Side-chain substitutions in a minibinder against a Pseudoxanthomonas response regulator

The target was a response regulator from Pseudoxanthomonas, possibly a single domain of the full protein.

Target sequence: MTRILLVEDEADLLAMVSEALDLHGMAVTEAQTGEKAIEILRREPPFDIVISDIAMPGSASGIDVAREVAERHPAVRVILTSGHPLSHFPPLPKRISFLPKPYRVKQLIDLLSSKG

The binding site combined a largely nonpolar helical surface with neighboring loops that carried both acidic and basic side chains. The binder was a helical minibinder of 79 residues.

Starting binder sequence: SRMDRLRRFAEKFMRDFAAATADFGGDPELTAILDELIELHATINGFTYDEVVDNLYYIIQYFIFAHRRLQRERRAAQQ

Predicted complex (target, then binder):
């Protein structure tokens, strides 16, 4: 079973994406902030995939989450999502996938099924 | 059932989005998106679980983005 850490500050979107991923047989752990996501990454066994918004309230962005993943478990896939185009951000690590919002659940599932 | 969970999700969003739309005086864009949600909910039994999930998620994202844009515009106008 694929283990996913899903990081989304909008509680309604977080719940909906979690439900969609659960439908496709994935085990989802939720975090509403980058800080919480980092706490989970430090406490729990490695996830297969981390999906995070880039821009979230608080002190830790999705880029900070991605850096934590790279430092602790460099084989874990990271997908970053944003309402801004990729060019809006500083260069991202090469193995990070980017998924612009809005996206359809099918787009996310197809991305999860592809090789990084 | 899992479809029953989706119905309850849709009903929650209908309430939350109706309140947000009223807060912006019945904004035409928010109203149109809310109407799509109401229609999806009213016809939900005509769709598969996967179809409902996909359509519901897209409608919710669209509403939240439109709503956030209006909130930013309101804050700018109050400065």
């Amino acid at each position: 079973m694929t283990r996913i850490l899903l990081v989304e500050d909008e509680a309604d979107l977080l719940a909906m994406v979690s439900e969609a991923l659960d439908l496709h047989g994935m085990a989802v752990t939720e975090a509403q902030t980058g800080e919480k996501a980092i706490e989970i990454l430090r406490r729990e066994p490695p996830f297969d995939i981390v999906i995070s918004d880039i821009a979230m309230p608080g002190s830790a962005s999705g880029i900070d989450v991605a850096r934590e993943v790279a430092e602790r478990h460099p084989a874990v896939r990271v997908i970053l999502t944003s309402g801004h185009p990729l060019s809006h951000f500083p260069p991202l690590p090469k193995r990070i996938s980017f998924l612009p919002k809005p996206y359809r659940v099918k787009q996310l599932i197809d991305l999860l099924s592809s090789k990084g | 059932s899992r479809m029953d969970r989706l119905r309850r999700f849709a009903e929650k969003f209908m309430r939350d989005f109706a309140a947000a739309t009223a807060d912006f005086g019945g904004d035409p864009e928010l109203t149109a998106i809310l109407d799509e949600l109401i229609e999806l909910h009213a016809t939900i039994n005509g769709f598969t679980y996967d179809e409902v999930v996909d359509n519901l998620y897209y409608i919710i994202q669209y509403f939240i983005f439109a709503h956030r844009r209006l909130q930013r515009e309101r804050r700018a106008a109050q400065q």

On the target, L13, M16, V17, A20, L23 and V105 formed the nonpolar surface, bordered by the acids D12 and E19. The target's loops supplied D9, E10, A55, G83 and the stretch from K101 to R104. The binder met this site with its first and third helices.

All structures and binding outcomes here were computed predictions, and experiments might show something different. Each step made one substitution in the reference, meaning the best design so far, and compared the two.

1. The L6Y variant's predicted affinity sank far below that of the reference, which was the starting design. Binder L6, in the first helix, had only grazed target M16, and with tyrosine there the binder could not be placed reliably on the target. A large ring with a polar tip may have fitted poorly in the space leucine occupied, though so light a contact did not by itself explain the size of the loss.

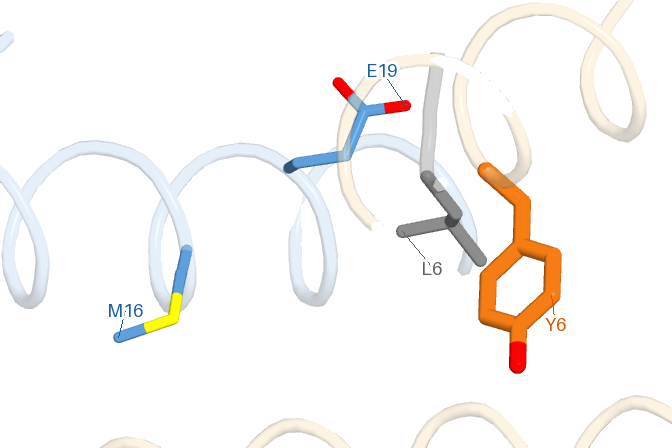
Close-up of L6Y, with the old side chain in gray, the new one in orange and target M16 and E19 in blue. Throughout, dashed lines are the polar contacts of just the one model drawn; the text counts only contacts that most of the models share.

2. Of the reference and the R5P variant, the better predicted binder was the reference, by a wide margin. R5, in the binder's first helix, had formed a salt bridge with target E19, whereas the variant had no dependable binding arrangement. Proline removed the charge and also the backbone NH that helices use for hydrogen bonding. Either change could have mattered, and this substitution could not separate them.

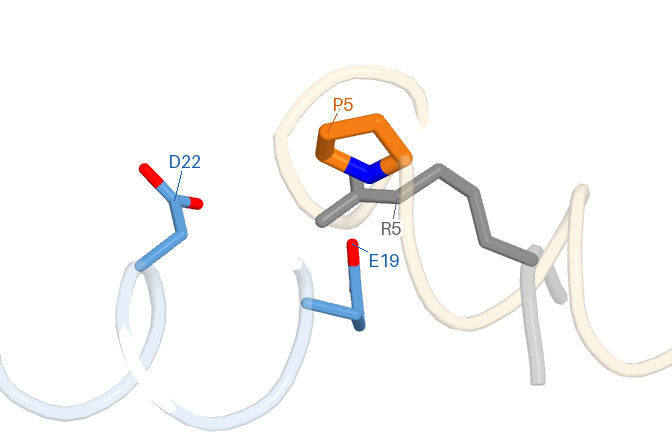
R5P overlaid on the reference's pose, with target E19 and D22.

3. This step examined F13D, which greatly diminished predicted binding. Binder F13, also in the first helix, had rested against target D12. With aspartate in its place, the position of the binder became uncertain. The substitution took away nonpolar surface and set one acid beside another, so lost packing and charge repulsion were both plausible causes.

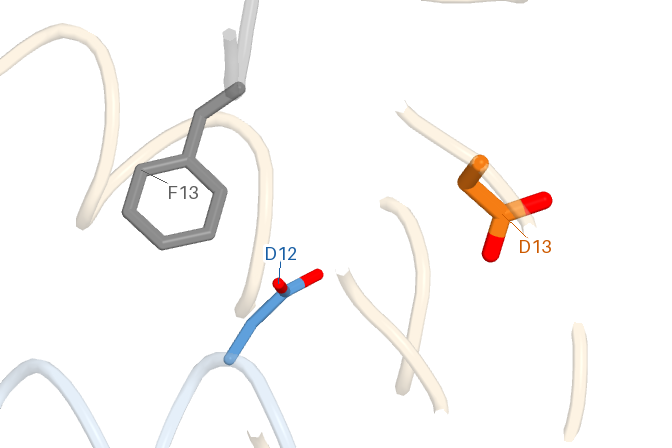
F13D overlaid on the reference's pose, beside target D12.

4. As for the F13H variant, it was predicted to bind worse than the reference. The contact between binder F13 and target D12 gave way to a complex too uncertain to interpret. Histidine retained a flat aromatic ring but was more polar, which suggested that nonpolar character mattered more at this position than simply having a ring.

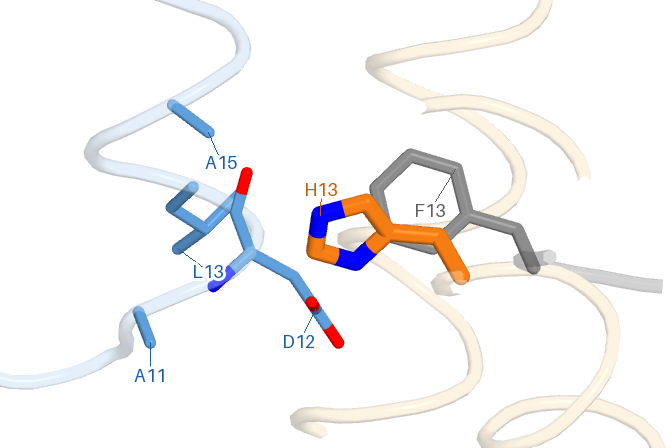
F13H superimposed on the reference's pose, with target A11, D12, L13 and A15.

5. The D54W variant's computed affinity fell below the reference's. In the binder's third helix, D54 had lain against target R104, formed a salt bridge with it and accepted hydrogen bonds from the backbone of target V105 and K106. The variant yielded no trustworthy complex. A small carboxylate suits both an arginine and exposed backbone NH groups, and tryptophan probably could fill neither role.

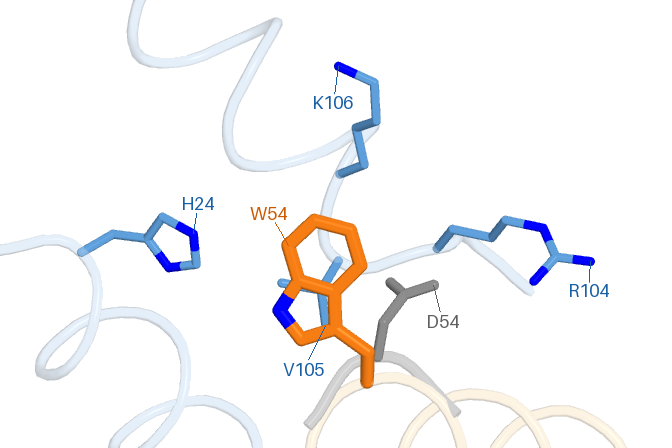
D54W shown with target H24, R104, V105 and K106.

6. Between the reference and the D50T variant, neither was clearly the better predicted binder. Binder D50, in the third helix, had brushed target L23 and H24, and threonine brushed only L23. Elsewhere, binder Y58 gained contact with target Y103, while binder I60 lost target M16 and binder F65 lost target K101 and P102. Position 50 appeared peripheral, and the starting design remained the reference.

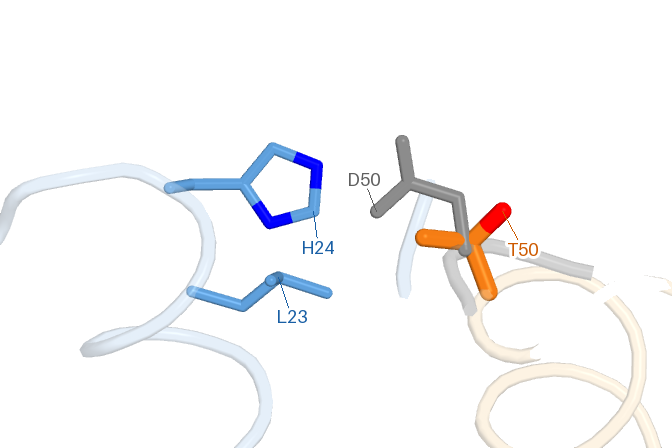
D50T beside target L23 and H24.

7. Here D54L was examined, and modelled binding was sharply diminished. Leucine could not reproduce binder D54's salt bridge to target R104 or its hydrogen bonds to the adjoining backbone, and no convincing placement emerged. Because leucine was much smaller than tryptophan and still did badly, the missing carboxylate was a likelier explanation for both results than bulk alone.

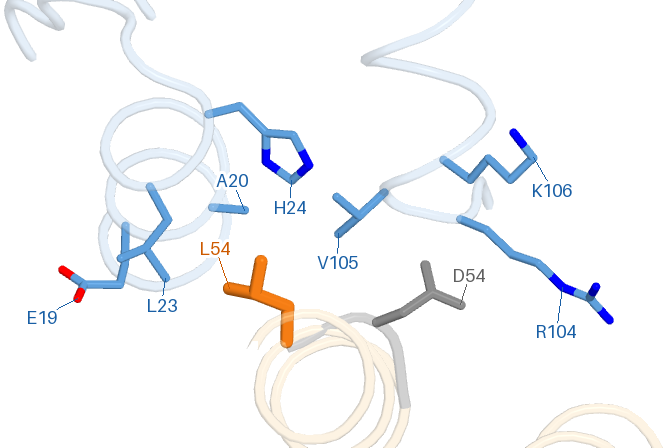
D54L with nearby target residues, including L23, R104, V105 and K106.

8. The V53Y variant came out binding about as well as the reference in the prediction. Binder V53, in the third helix, had only skimmed target M16, A20 and V105. Tyrosine packed against them and hydrogen-bonded to the backbone of target M16 and V17, but binder F65 lost its contacts with target K101 and P102. The gains and losses may have offset each other, and the substitution was not kept.

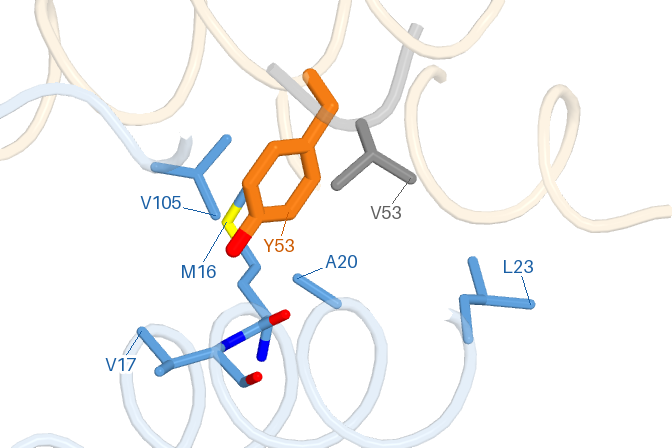
V53Y among target M16, V17, A20, L23 and V105.

9. The F13L variant's predicted affinity rose far above the reference's. Leucine lay against target D12, as phenylalanine had, so the contact changes were elsewhere. Binder L6, F9 and Y49 gained packing against target M16, D12 and E19, respectively. Binder D54 lost its packing against target R104 and its hydrogen bond to target K106, and binder I60 left target M16. A smaller side chain that was still nonpolar, and well suited to a helix, may have let the first helix settle more snugly. F13L was carried forward in the new reference.

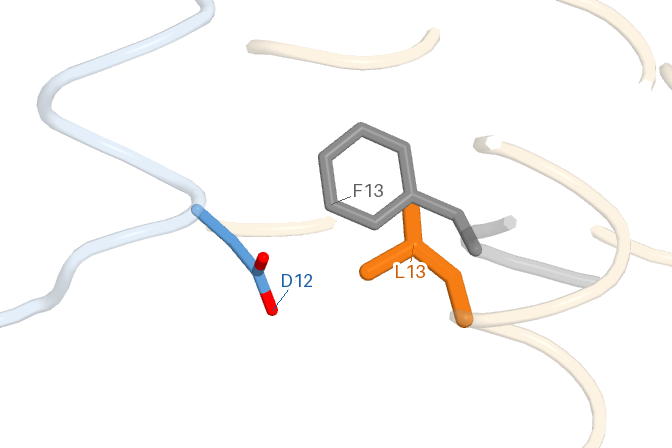
F13L next to target D12.

10. Of the new reference and the Y57R variant, the reference was by far the better predicted binder. Y57, in the binder's third helix, had nestled among target L13, M16, V17, Y103 and V105 and hydrogen-bonded to Y103. Arginine left the binder without a well-defined placement. The likely cost was putting a charged group into the nonpolar center of the site.

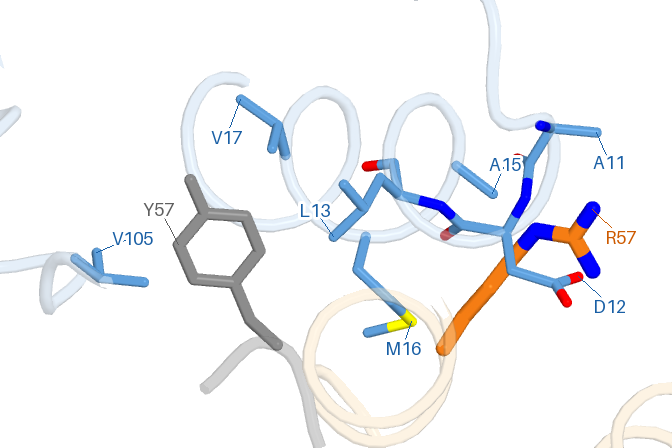
Y57R overlaid on the reference's pose, with target residues including L13, M16, V17 and V105.

11. The substitution examined here was F9N, and it diminished computed binding. Binder F9 had reached from the first helix to target D12 and M16, whereas asparagine made no lasting contact. Binder L6 also lost target M16, and binder Y49 stopped packing against target E19. Gains elsewhere, such as binder R2 meeting target L23, evidently did not compensate. Asparagine was probably too short and polar to cover the methionine as the ring had.

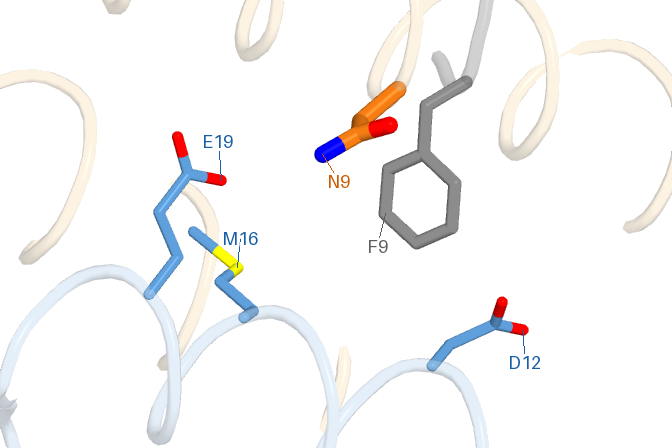
F9N with target D12, M16 and E19.

12. As for the Y58F variant, it was expected to bind about the same as the reference. Binder Y58, in the third helix, had leaned on target P102, Y103 and R104. Phenylalanine retained P102 and R104, and binder I60 regained target M16. The ring seemed to do the useful work, with little need for the hydroxyl. The reference kept its tyrosine.

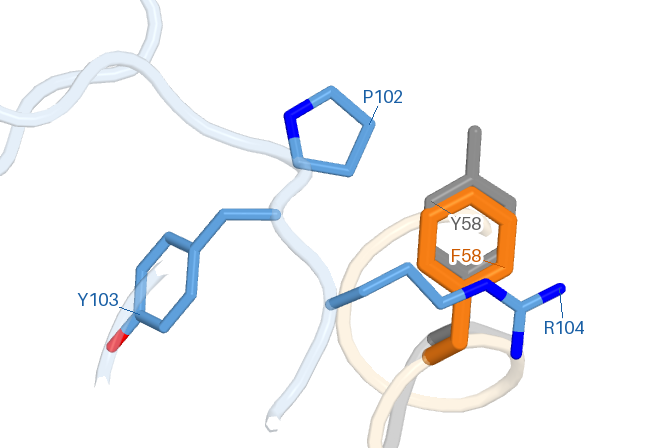
Y58F alongside target P102, Y103 and R104.

13. With L13R in the binder, predicted affinity dropped below the reference's. Arginine preserved leucine's packing against target D12 and added a salt bridge to it. However, binder K12 lost its own bridge to that acid, binder I60 lost contact with it, and binder L6 left target M16. The new charge pair may merely have replaced an existing one while disturbing the fit. Leucine remained the best residue tried at this position.

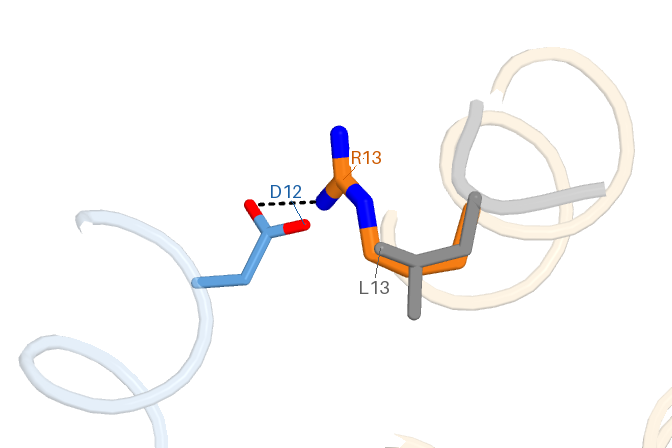
Binder L13R next to target D12.

14. Between the reference and the F65I variant, the better predicted binder was the variant. In the reference, F65 on the binder's third helix had only grazed target G83. Isoleucine packed against target G83, K101 and P102, although binder Y57 lost contact with target V105. The compact, branched side chain apparently matched these loops better than a broad ring. F65I joined F13L in the reference.

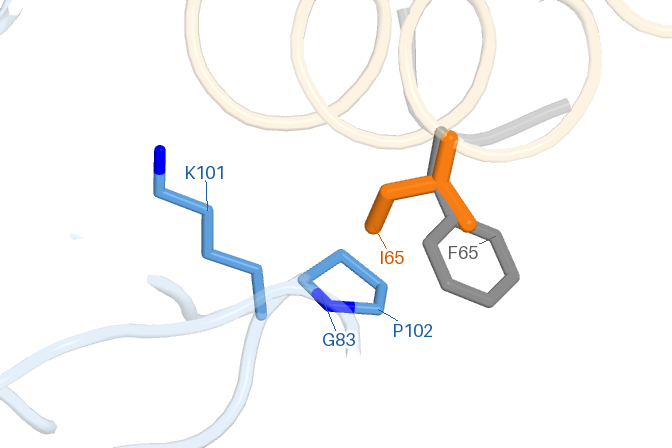
F65I with target G83, K101 and P102.

15. Here Q61I was examined, and it greatly weakened predicted binding. Binder Q61, in the third helix, had touched target L13 and P102 and hydrogen-bonded to the backbone of target Y103. Isoleucine packed against target L13, K101, P102 and Y103 but could not make that bond. Binder Y62 gained target P102, while binder I65 lost target G83. The broader packing probably could not pay for leaving a backbone group without its polar partner.

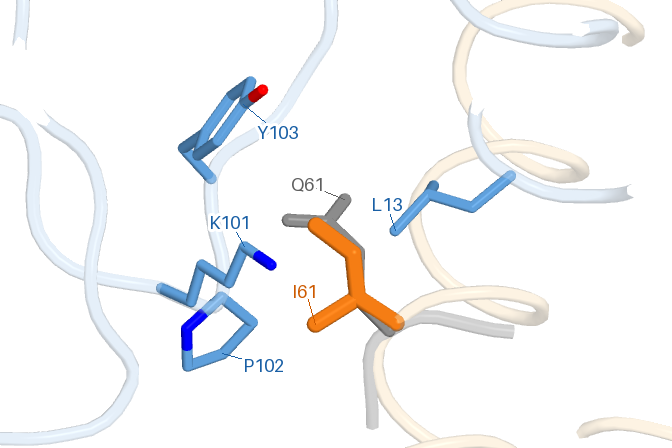
Q61I among target L13, K101, P102 and Y103.

16. The L56H variant came out binding far worse than the reference in the prediction. Binder L56, in the third helix, had sat against target M16, and with histidine there was no reliable complex to inspect. Methionine's flexible, nonpolar side chain pairs readily with leucine, so a rigid polar ring was plausibly a mismatch in both shape and chemistry.

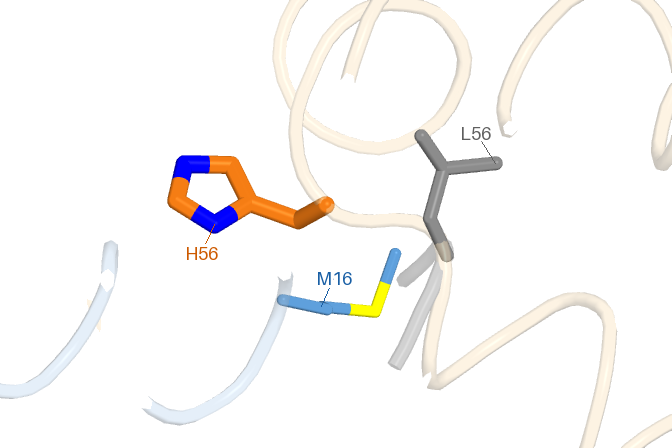
L56H beside target M16.

17. The Y57I variant's modelled affinity climbed far above the reference's. Binder Y57 had contacted target L13, M16, V17 and Y103, with a hydrogen bond to Y103, whereas isoleucine touched only M16 and V17. Binder Q61 gained packing against target Y103 as binder Y58 lost it, and binder I65 lost target P102. These contacts did not readily explain the gain. Taken with Y57R, the result suggested that a compact nonpolar residue seated best here. Y57I was carried forward.

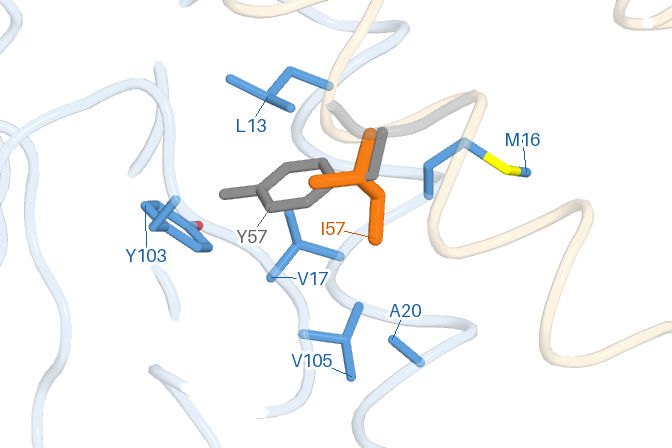
Y57I with target L13, M16, V17, A20, Y103 and V105.

18. Of the updated reference and the R68A variant, the reference was much the better predicted binder. R68, farther along the binder's third helix, had formed salt bridges with target D9 and E10 and lain against E10. With alanine, the binder had no clear position on the target. The long, positive side chain probably anchored this end of the helix to the acidic loop, which a methyl group could not do.

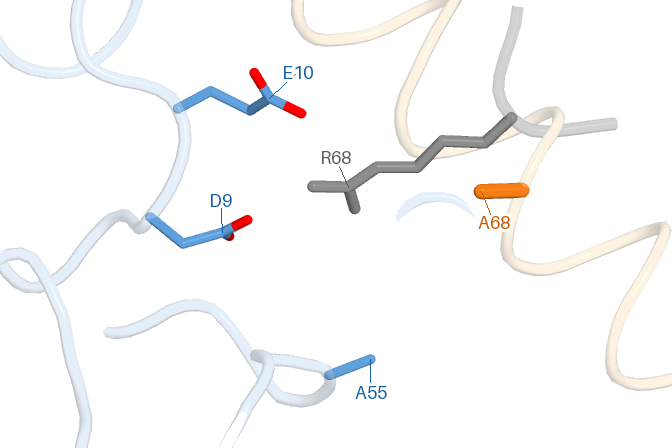
R68A superimposed on the reference's pose, with target D9, E10 and A55.

19. This step examined Y49I, which left predicted binding essentially unaffected. Binder Y49, in the third helix, had hydrogen-bonded to target E19 and packed against target E19 and L23. Isoleucine retained only L23, but binder R2 gained salt bridges to target E19 and D22 and also met L23. Those interactions may have made up the difference. The substitution was not kept.

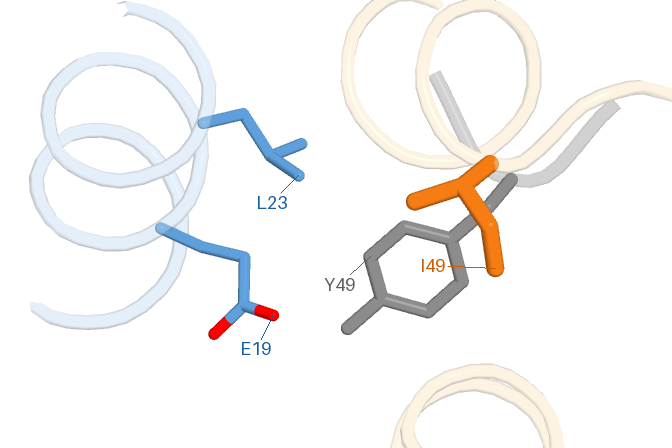
Y49I beside target E19 and L23.

The best design overall was the reference from step 17, carrying F13L, F65I and Y57I. It was predicted to bind far better than the starting design, and its interface was modelled with confidence.

Final binder sequence: SRMDRLRRFAEKLMRDFAAATADFGGDPELTAILDELIELHATINGFTYDEVVDNLIYIIQYFIIAHRRLQRERRAAQQ

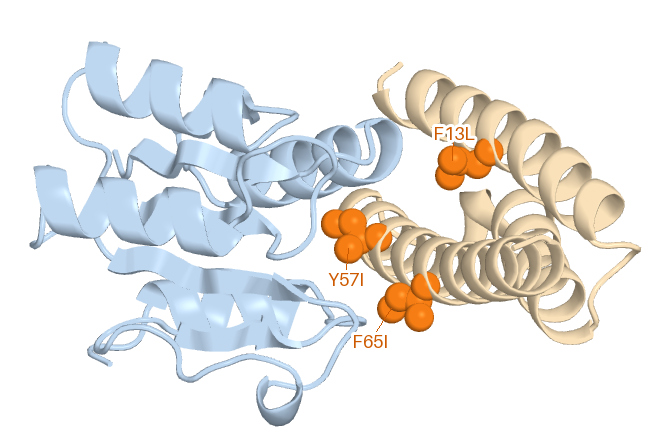
The whole final complex, with the target in pale blue, the binder in pale orange and the side chains that differ from the start as orange spheres.

Taken together, the predictions favored nonpolar cover around target M16 and V17, supplied by binder L6, F9, L56 and I57. At binder positions 13, 57 and 65, leucine or isoleucine did better than the original aromatic ring. Either tyrosine or phenylalanine served at binder position 58, against target P102 and R104, and binder positions 49, 50 and 53 each tolerated the one alternative tried.

Around that nonpolar center, the predictions favored keeping specific polar partners: binder D54 for target R104 and the V105 backbone, binder Q61 for the backbone of target Y103, and binder R68 for target D9 and E10. They disfavored replacing any of these with a nonpolar side chain, even when packing increased, as it did with Q61I. They also disfavored proline at binder position 5, tyrosine at position 6, and the polar or charged residues tried at positions 9, 13, 56 and 57. In these predictions, the target preferred well-fitted nonpolar side chains framed by matched charges and hydrogen bonds to its backbone.